# Shaping a minibinder against an archaeal oxidoreductase subunit

The binder covered a largely helical surface of NAD(P)H-dependent oxidoreductase subunit E from Archaea, where aromatic and aliphatic side chains lay among charged ones. It was a three-helix miniprotein of 64 residues. All structures and binding effects here came from computation, not measurement.

Target sequence: MSLPEEENRFLDTVLEKASRLDSPILFILHQLQERYGMIKPEHADHVSARLGIPLVRLHAAAEFYEHFTLERRGRYIIRLCRGIVCHGKGSLPILEALKERLGIEDGETTEDGMVTLETASCIGQCDGAPAMMINDVVYRDLTVEGAIAIIDDILKEGGA

Starting binder sequence: SAARRRRRMRRRMIELMPYIDDEGIFALAEFLFQYKQGKISLEEFYEKNLEYGERMKREKEAAQ

Backbone model:
């Protein structure tokens, strides 16, 4: 299976440089991550074929590499407003509760890859502060208990 | 809290990645495979990663 010409040329360049290194696989994975934002399966397939590495083995290495070097974005992306209006209406206790419930910091993704927690200076929902968005769904007039209940529902659906 | 402990282990493993070479990435990927097969828990996966990474760090620092 051939790749687009630009991708073929990039991979040729990367493989040539990698051939001169003590850890060619790590270099290749890093370059693909940097260039394309992820290790695409078709790129892993190409590298497997070119280097004679069993495909299952290379896919596992790429998945492991992404697990510890990529900022993975989850299936559900929470954006909690931290703007001046939301701060004045108590968004910080909500943020702290979400961090504790999810076991992550601002900007991080849960270990199962399901939920990403972010904050934003404005999400356009100041009249409903404290507010957050989960993907495209807006939740207004939040309390700590209400925010946790929403997260618990999402975790049940994602973990079922 | 188990989730908080796992998060700290993940952060530590990220710090250890510079000490991992190609042989290491394949060894660590084998632990990921065991986890996906249900042979080890997520906690055990992180523990095995850390044991490997800490050993590699010690070995590299000793060689300096």
């Amino acid at each position: 299976m051939s790749l687009p010409e630009e991708e073929n040329r990039f991979l040729d360049t990367v493989l040539e440089k990698a051939s001169r290194l003590d850890s060619p696989i790590l270099f290749i994975l890093h370059q693909l991550q940097e260039r394309y934002g992820m290790i695409k399966p078709e790129h892993a397939d190409h590298v497997s074929a070119r280097l004679g590495i069993p495909l299952v083995r290379l896919h596992a290495a790429a998945e492991f590499y992404e697990h510890f070097t990529l900022e993975r974005r989850g299936r559900y992306i929470i954006r909690l407003c931290r703007g001046i209006v939301c701060h004045g209406k108590g968004s910080l206790p909500i943020l702290e509760a979400l961090k504790e419930r999810l076991g992550i910091e601002d900007g991080e993704t849960t270990e199962d890859g399901m939920v990403t927690l972010e904050t934003a200076s404005c999400i356009g929902q100041c009249d409903g502060a404290p507010a957050m968005m989960i993907n495209d769904v807006v939740y207004r007039d939040l309390t700590v208990e209400g925010a946790i209940a929403i997260i618990d529902d999402i975790l049940k659906e994602g973990g079922a | 809290s188990a989730a908080r402990r796992r998060r700290r282990m993940r952060r530590r493993m990220i710090e250890l990645m510079p000490y991992i070479d190609d042989e290491g990435i394949f060894a660590l990927a084998e632990f990921l495979f065991q986890y996906k097969q249900g042979k080890i828990s997520l906690e055990e996966f992180y523990e095995k990663n850390l044991e490997y990474g800490e050993r590699m760090k010690r070995e590299k620092e000793a060689a300096q």

Each design added mutations to the parent sequence, meaning the best binder up to that point. Mutations always refer to the binder, and the target's residues are marked as such.

## 1. Arg7Leu, Lys36Arg, Phe45Leu

Arg7 touched target Ile104 and formed a salt bridge with target Glu108, Lys36 paired with target Glu63, and Phe45 rested on target Phe64 and Phe68. As a result of these mutations, predicted affinity decreased. The variant could not be placed reliably on the target, leaving the cause unresolved, and the starting sequence remained the parent.

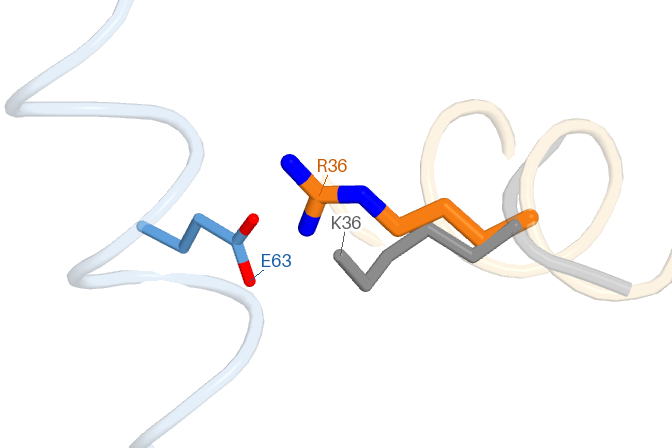
Lys36Arg near target Glu63, overlaid on the parent's pose, with the old side chain gray, the new one orange and target residues blue. Each close-up shows one of several predicted models, with close polar atoms joined by dashes; the text follows the consensus of the predictions, so the two can differ.

## 2. Ala3Val, Arg4Lys, Ala29Asn

Ala3 grazed the target, Arg4 had no lasting contact, and Ala29 sat against target Ala60. Modelled binding, given these mutations, dropped sharply, and they were discarded. No dependable pose emerged. Asn29 was a plausible cause, since a larger, polar side chain would fit poorly where two alanines had met.

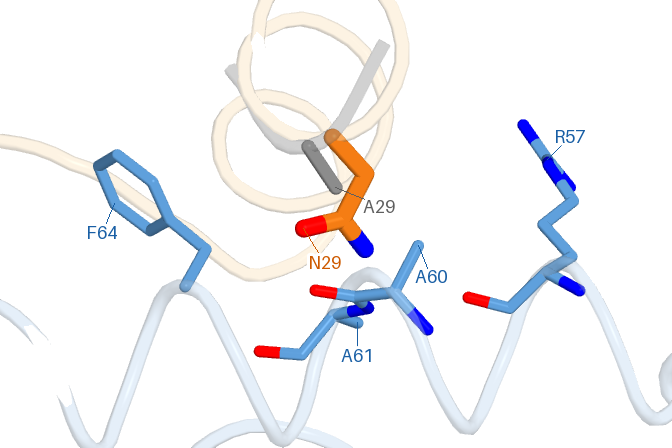
Ala29Asn overlaid on the parent's pose, near target Arg57, Ala60, Ala61 and Phe64.

## 3. Leu32Tyr, Phe33Leu

Leu32 lay against target Glu63 and Phe64, while Phe33 had no consistent partner. The computed call was no real difference, so the parent stayed. Tyr32 additionally reached target His67, and Leu33 met target Ala60. Losses elsewhere, including binder Ile25 leaving target Ala61, may have offset these additions.

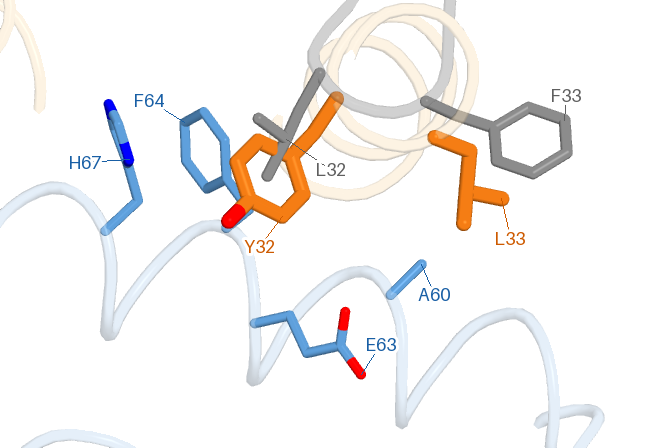
Leu32Tyr and Phe33Leu with target Ala60, Glu63, Phe64 and His67.

## 4. Leu32Tyr, Phe33Leu, Asn49Ser

The previous pair was joined by a mutation of Asn49, which lay against target Phe64 and Phe68 from helix 3. The trio was a predicted gain for binding and was carried forward. Tyr32 touched target Glu63, Leu33 touched target Val56, and Ser49 only brushed target Phe64.

Because the pair alone had been neutral, Asn49Ser made the difference in this background. Serine may have spared the cost of burying a polar amide against aromatic rings.

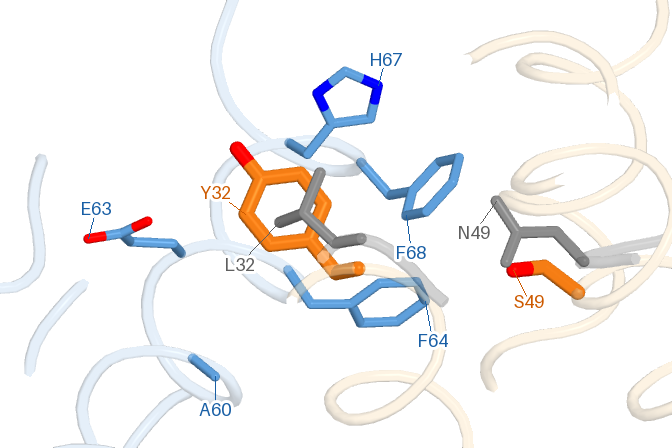
Leu32Tyr and Asn49Ser with target Glu63, Phe64, His67 and Phe68.

## 5. Arg10Leu, Met13Phe

In helix 1, Arg10 hydrogen-bonded to the backbone of target His67 and Leu70 and paired with target Glu71. Both it and Met13 touched target Phe68. With these mutations, expected affinity decreased, and the parent was kept.

Leu10 retained only target Phe68, while Phe13 touched that ring and target Phe64. Binder Asp22 also lost hydrogen bonds. The added greasy contact probably could not replace the lost polar interactions.

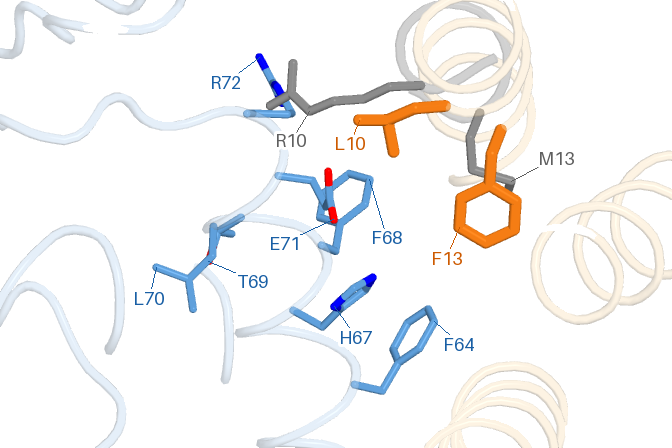
Arg10Leu and Met13Phe beside target Phe64, His67, Phe68, Leu70 and Glu71.

## 6. Arg7Lys, Leu28Glu

Arg7 lay along target Ile104 and Glu108, and Leu28 in helix 2 pressed on target Phe64. Predicted binding fell steeply with this pair, which was dropped. The pose became uncertain. Lysine preserved the charge at position 7, so the likelier problem was Glu28, whose carboxylate would be costly to bury against a phenyl ring.

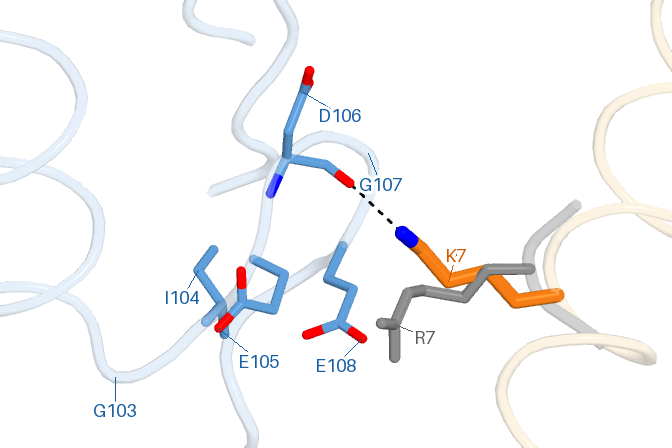
Arg7Lys near target Ile104, Glu105 and Glu108.

## 7. Asp22Tyr, Lys36Arg, Phe45Trp

Asp22, at the start of helix 2, hydrogen-bonded to target Ser23 and the backbone of target Ile25 and Leu26. Lys36 paired with target Glu63, and Phe45 touched target Phe64 and Phe68. The modelled verdict was worse, leaving the parent unchanged.

Tyr22 leaned on target Pro24 and Ile25 without those hydrogen bonds, Arg36 lost the salt bridge, and Trp45 added target His67. Aspartate is well suited to accepting bonds from backbone amides, so its removal may have mattered.

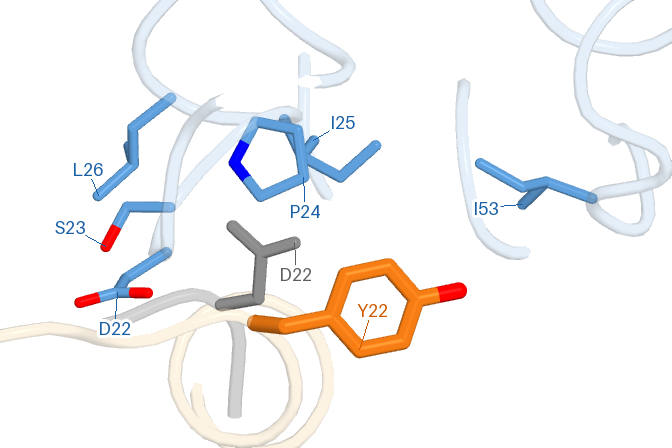
Asp22Tyr with target Ser23, Pro24, Ile25 and Leu26.

## 8. Arg10Asn, Ile14Tyr, Ile25Arg

Arg10 held its polar network around target His67 and Glu71, Ile14 touched target Phe68, and binder Ile25 nestled against target Leu26 and Phe64. These mutations were a large predicted loss for binding and were not kept. No convincing complex was found. Arg25 would have pushed a charge into a hydrophobic patch, although either other mutation could have contributed.

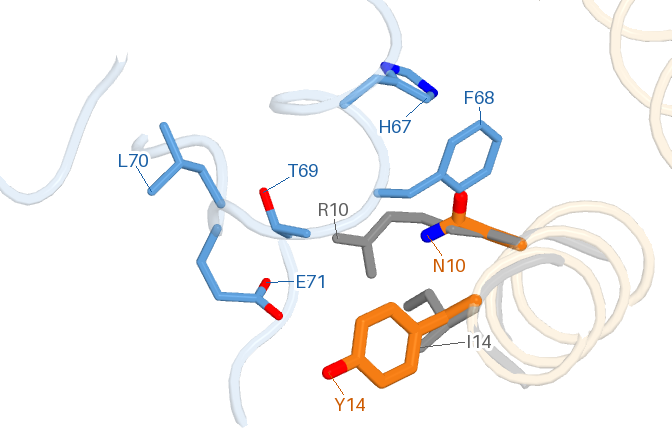
Arg10Asn and Ile14Tyr overlaid on the parent's pose, near target His67, Phe68, Thr69 and Glu71.

## 9. Arg10Asn, Ile20Tyr

Arg10 reached the target's backbone and Glu71, while Ile20, in a binder loop, skimmed target Leu26. As a result of the pair, computed affinity decreased, and the parent stood.

Asn10 seemed too short to sustain arginine's interactions, and Tyr20 merely grazed target Ser23. Binder Asp22 again lost hydrogen bonds, and a new salt bridge between binder Glu23 and target Arg57 evidently did not compensate.

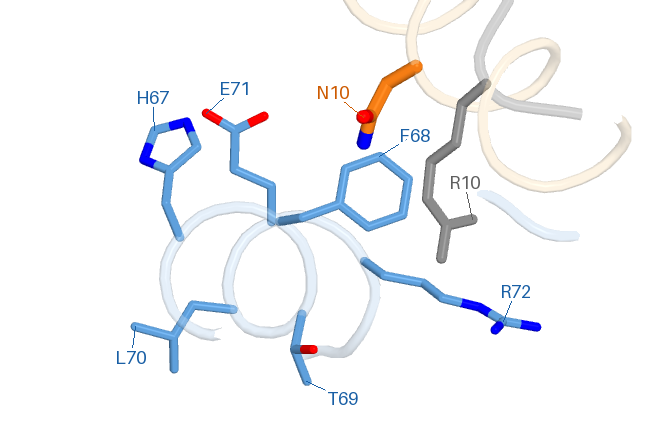
Arg10Asn with target His67, Phe68, Glu71 and Arg72.

## 10. Arg6His, Phe26Ile

Arg6 had no persistent contact in this parent, whereas Phe26 lay among target Ile25, Ile53, Arg57 and Ala61. Expected binding, given these mutations, dropped greatly, and both were rejected.

His6 stayed clear of the target, and Ile26 kept only target Ile25 and Arg57. Isoleucine branches close to the backbone and may have fitted this site awkwardly, though an indirect effect of His6 was not excluded.

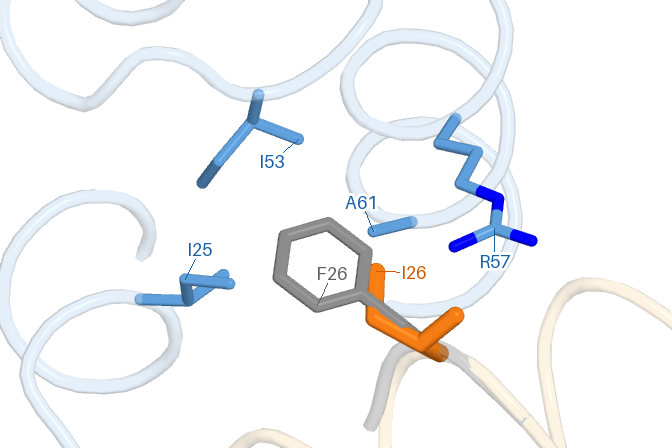
Phe26Ile among target Ile25, Ile53, Arg57 and Ala61.

## 11. Met17Phe, Ala27Glu

Met17 in helix 1 touched target Phe64 and Tyr65, while Ala27 had no regular partner. The predicted call was better, and this design became the parent.

Phe17 kept methionine's partners and extended to target Leu26, Phe68 and Thr69, while Glu27 remained off the interface. The ring probably filled this aromatic hollow more completely, although it was not tested alone.

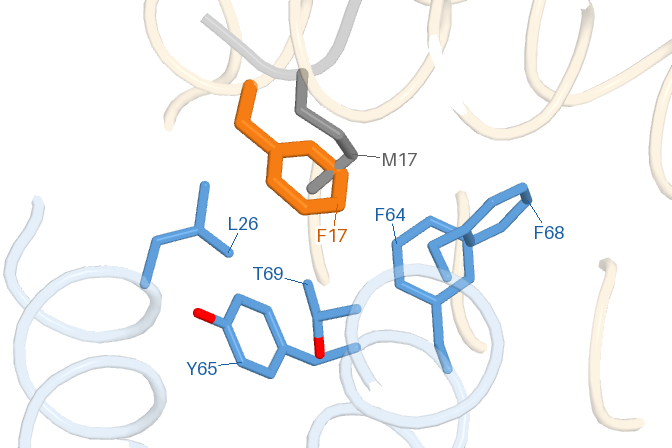
Met17Phe with target Leu26, Phe64, Tyr65, Phe68 and Thr69.

## 12. Ile14Val, Pro18Gln, Phe45Leu

Ile14 touched target Phe68 and Thr69, Pro18 made no sustained contact, and Phe45 lay on target Phe64 and Phe68. Together, the mutations were a modelled gain for binding and entered the parent sequence.

Val14 kept the same partners, and neither Gln18 nor Leu45 engaged the target. Binder Arg10 settled against target His67, and Ser49 against target Phe64. These contacts did not clearly explain the gain, but removing proline may have steadied helix 1. Phe45Leu had also appeared in the weaker design 1, a reminder that a group's outcome does not judge each member.

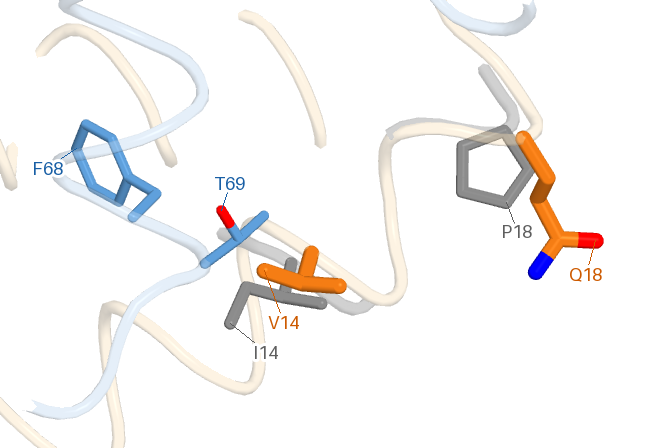
Ile14Val and Pro18Gln with target Phe68 and Thr69.

## 13. Met13Leu, Tyr46Ile

Met13 spanned target Phe64 and Phe68. Tyr46 lay against target His67 and Phe68 and hydrogen-bonded to the histidine. Following these mutations, predicted affinity decreased, so the parent was retained.

Both new residues touched only target Phe68. Isoleucine offered neither a ring nor a hydrogen-bonding group to target His67, and leucine's shorter reach may have added to the loss.

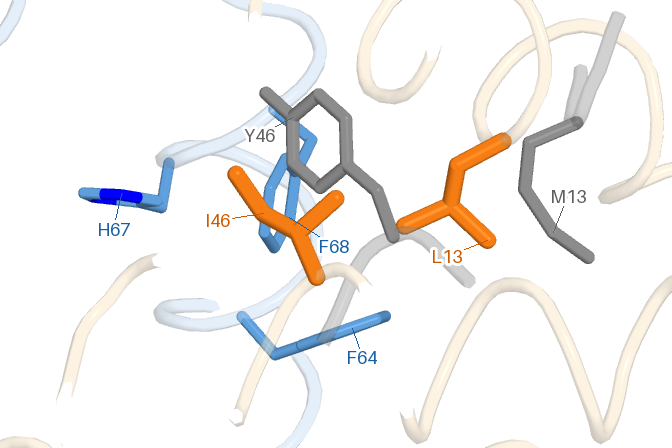
Tyr46Ile and Met13Leu with target Phe64, His67 and Phe68.

## 14. Asp22Ser, Tyr32Ile

Binder Asp22 hydrogen-bonded to target Ser23 and the backbone of target Ile25, while Tyr32 covered target Glu63, Phe64 and His67. Computed binding dropped heavily with this pair, and it was set aside.

Ser22 abandoned that site to hydrogen-bond with target Arg57, and Ile32 lost target Glu63. As in design 7, replacing aspartate appeared to remove an anchor, though Ile32 may have shared the blame.

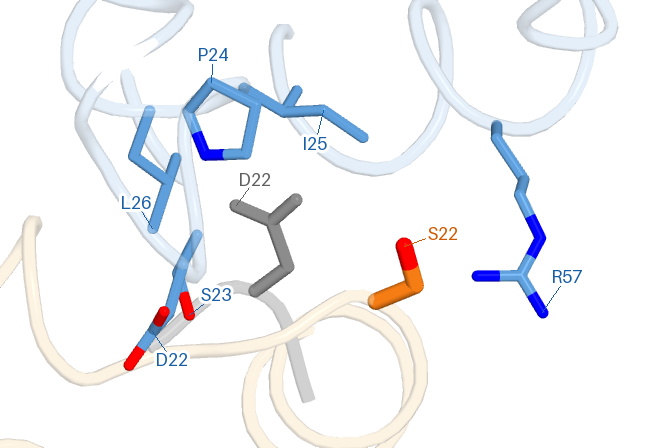
Asp22Ser with target Ser23, Ile25, Leu26 and Arg57.

## 15. Arg4Tyr, Phe26Met

Arg4 faintly contacted target Glu105 and Glu108, and Phe26 sat among target Ile25, Ile53, Arg57 and Ala61. The modelled call was essentially no difference, and the parent stayed.

Tyr4 made no lasting contact, while binder Arg7 gained a salt bridge to target Glu71. Met26 kept only target Ile25 and Arg57, just as Ile26 had, so those lost contacts alone could not explain design 10. Flexible, unbranched methionine may have been easier to accommodate.

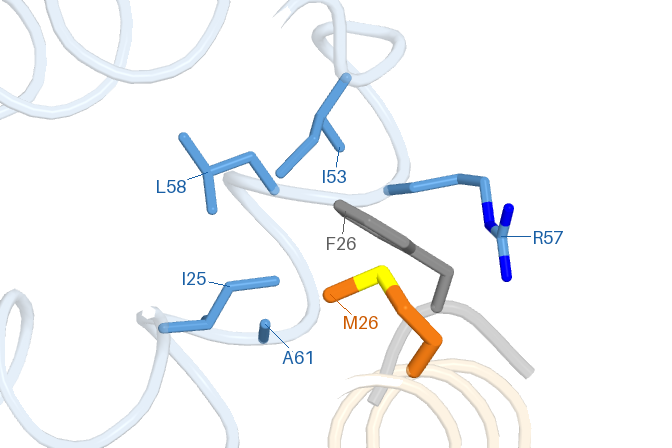
Phe26Met among target Ile25, Ile53, Arg57 and Ala61.

## 16. Ser1Ala, Phe17Tyr, Ser49Asn

Ser1 had no stable contact, Phe17 sat against target Leu26, Phe64 and Tyr65, and Ser49 touched target Phe64. This combination was a major predicted loss for binding and was discarded.

The model gave no trustworthy placement. Tyr17 may have buried a hydroxyl without a partner, while Asn49 reversed the mutation that had helped in design 4.

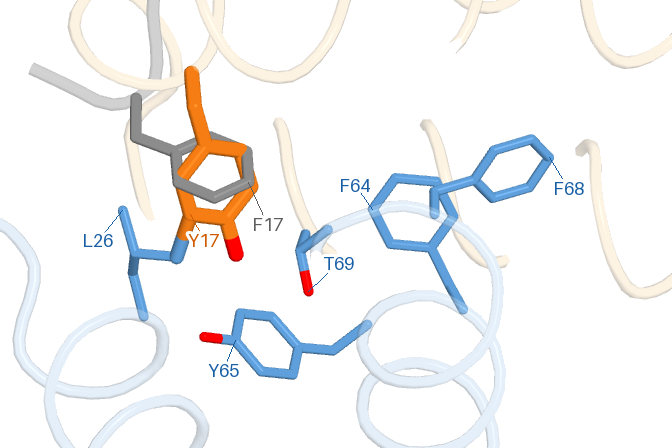
Phe17Tyr with target Leu26, Phe64, Tyr65 and Phe68.

## 17. Tyr32Leu, Tyr46Trp

Both tyrosines touched target His67, with Tyr32 also on target Glu63 and Phe64, and Tyr46 on target Phe68. As a result of these mutations, expected affinity decreased, and the parent was kept.

Trp46 preserved the hydrogen bond to target His67, but neither it nor Leu32 packed against that residue, and binder Arg10 also slipped off it. Looser enclosure of the histidine was a plausible cause.

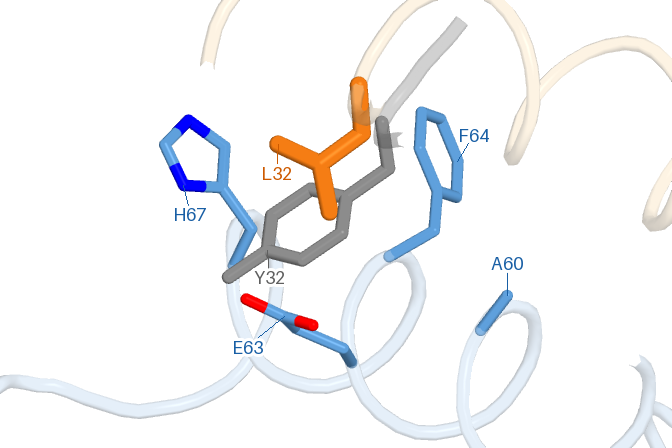
Tyr32Leu with target Ala60, Glu63, Phe64 and His67.

## What this target wants from a binder

Design 12 was the best overall, with a confidently modelled interface and far better predicted binding than the start. It carried Ile14Val, Met17Phe, Pro18Gln, Ala27Glu, Leu32Tyr, Phe33Leu, Phe45Leu and Asn49Ser.

Final binder sequence: SAARRRRRMRRRMVELFQYIDDEGIFELAEFYLQYKQGKISLEELYEKSLEYGERMKREKEAAQ

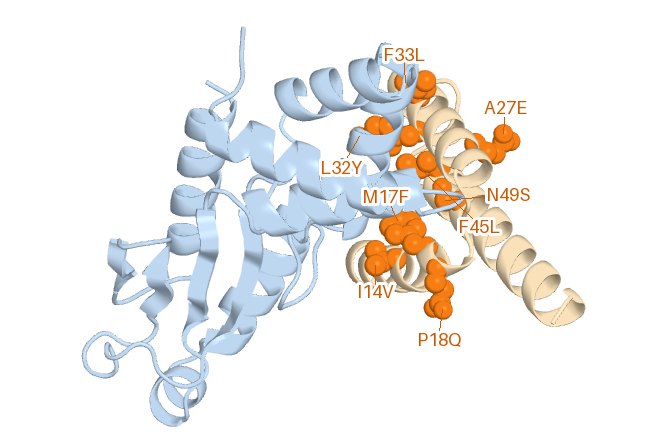
The final complex, with the target pale blue, the binder pale orange and side chains that differ from the start shown as orange spheres.

The predictions favored hydrophobic cover over target Leu26, Phe64, Tyr65 and Phe68, supplied by binder Met13, Val14, Phe17, Ile25 and Leu28. They also favored small residues at the close approaches, with Ala29 facing target Ala60 and Ala61, and Ser49 beside target Phe64. Binder position 26, by target Ile25 and Arg57, suited phenylalanine and appeared to tolerate methionine.

Around this core, the preferred designs kept binder Asp22 bonded to the target backbone and surrounded target His67 with Arg10, Tyr32 and Tyr46. The predictions argued against replacing Arg10 or Asp22, putting charges at positions 25 or 28, adding polar bulk at 17, 29 or 49, and using isoleucine at 26 or 46. Most of these preferences were inferred from mutations made together, so they are firmer for the combinations than for any single residue.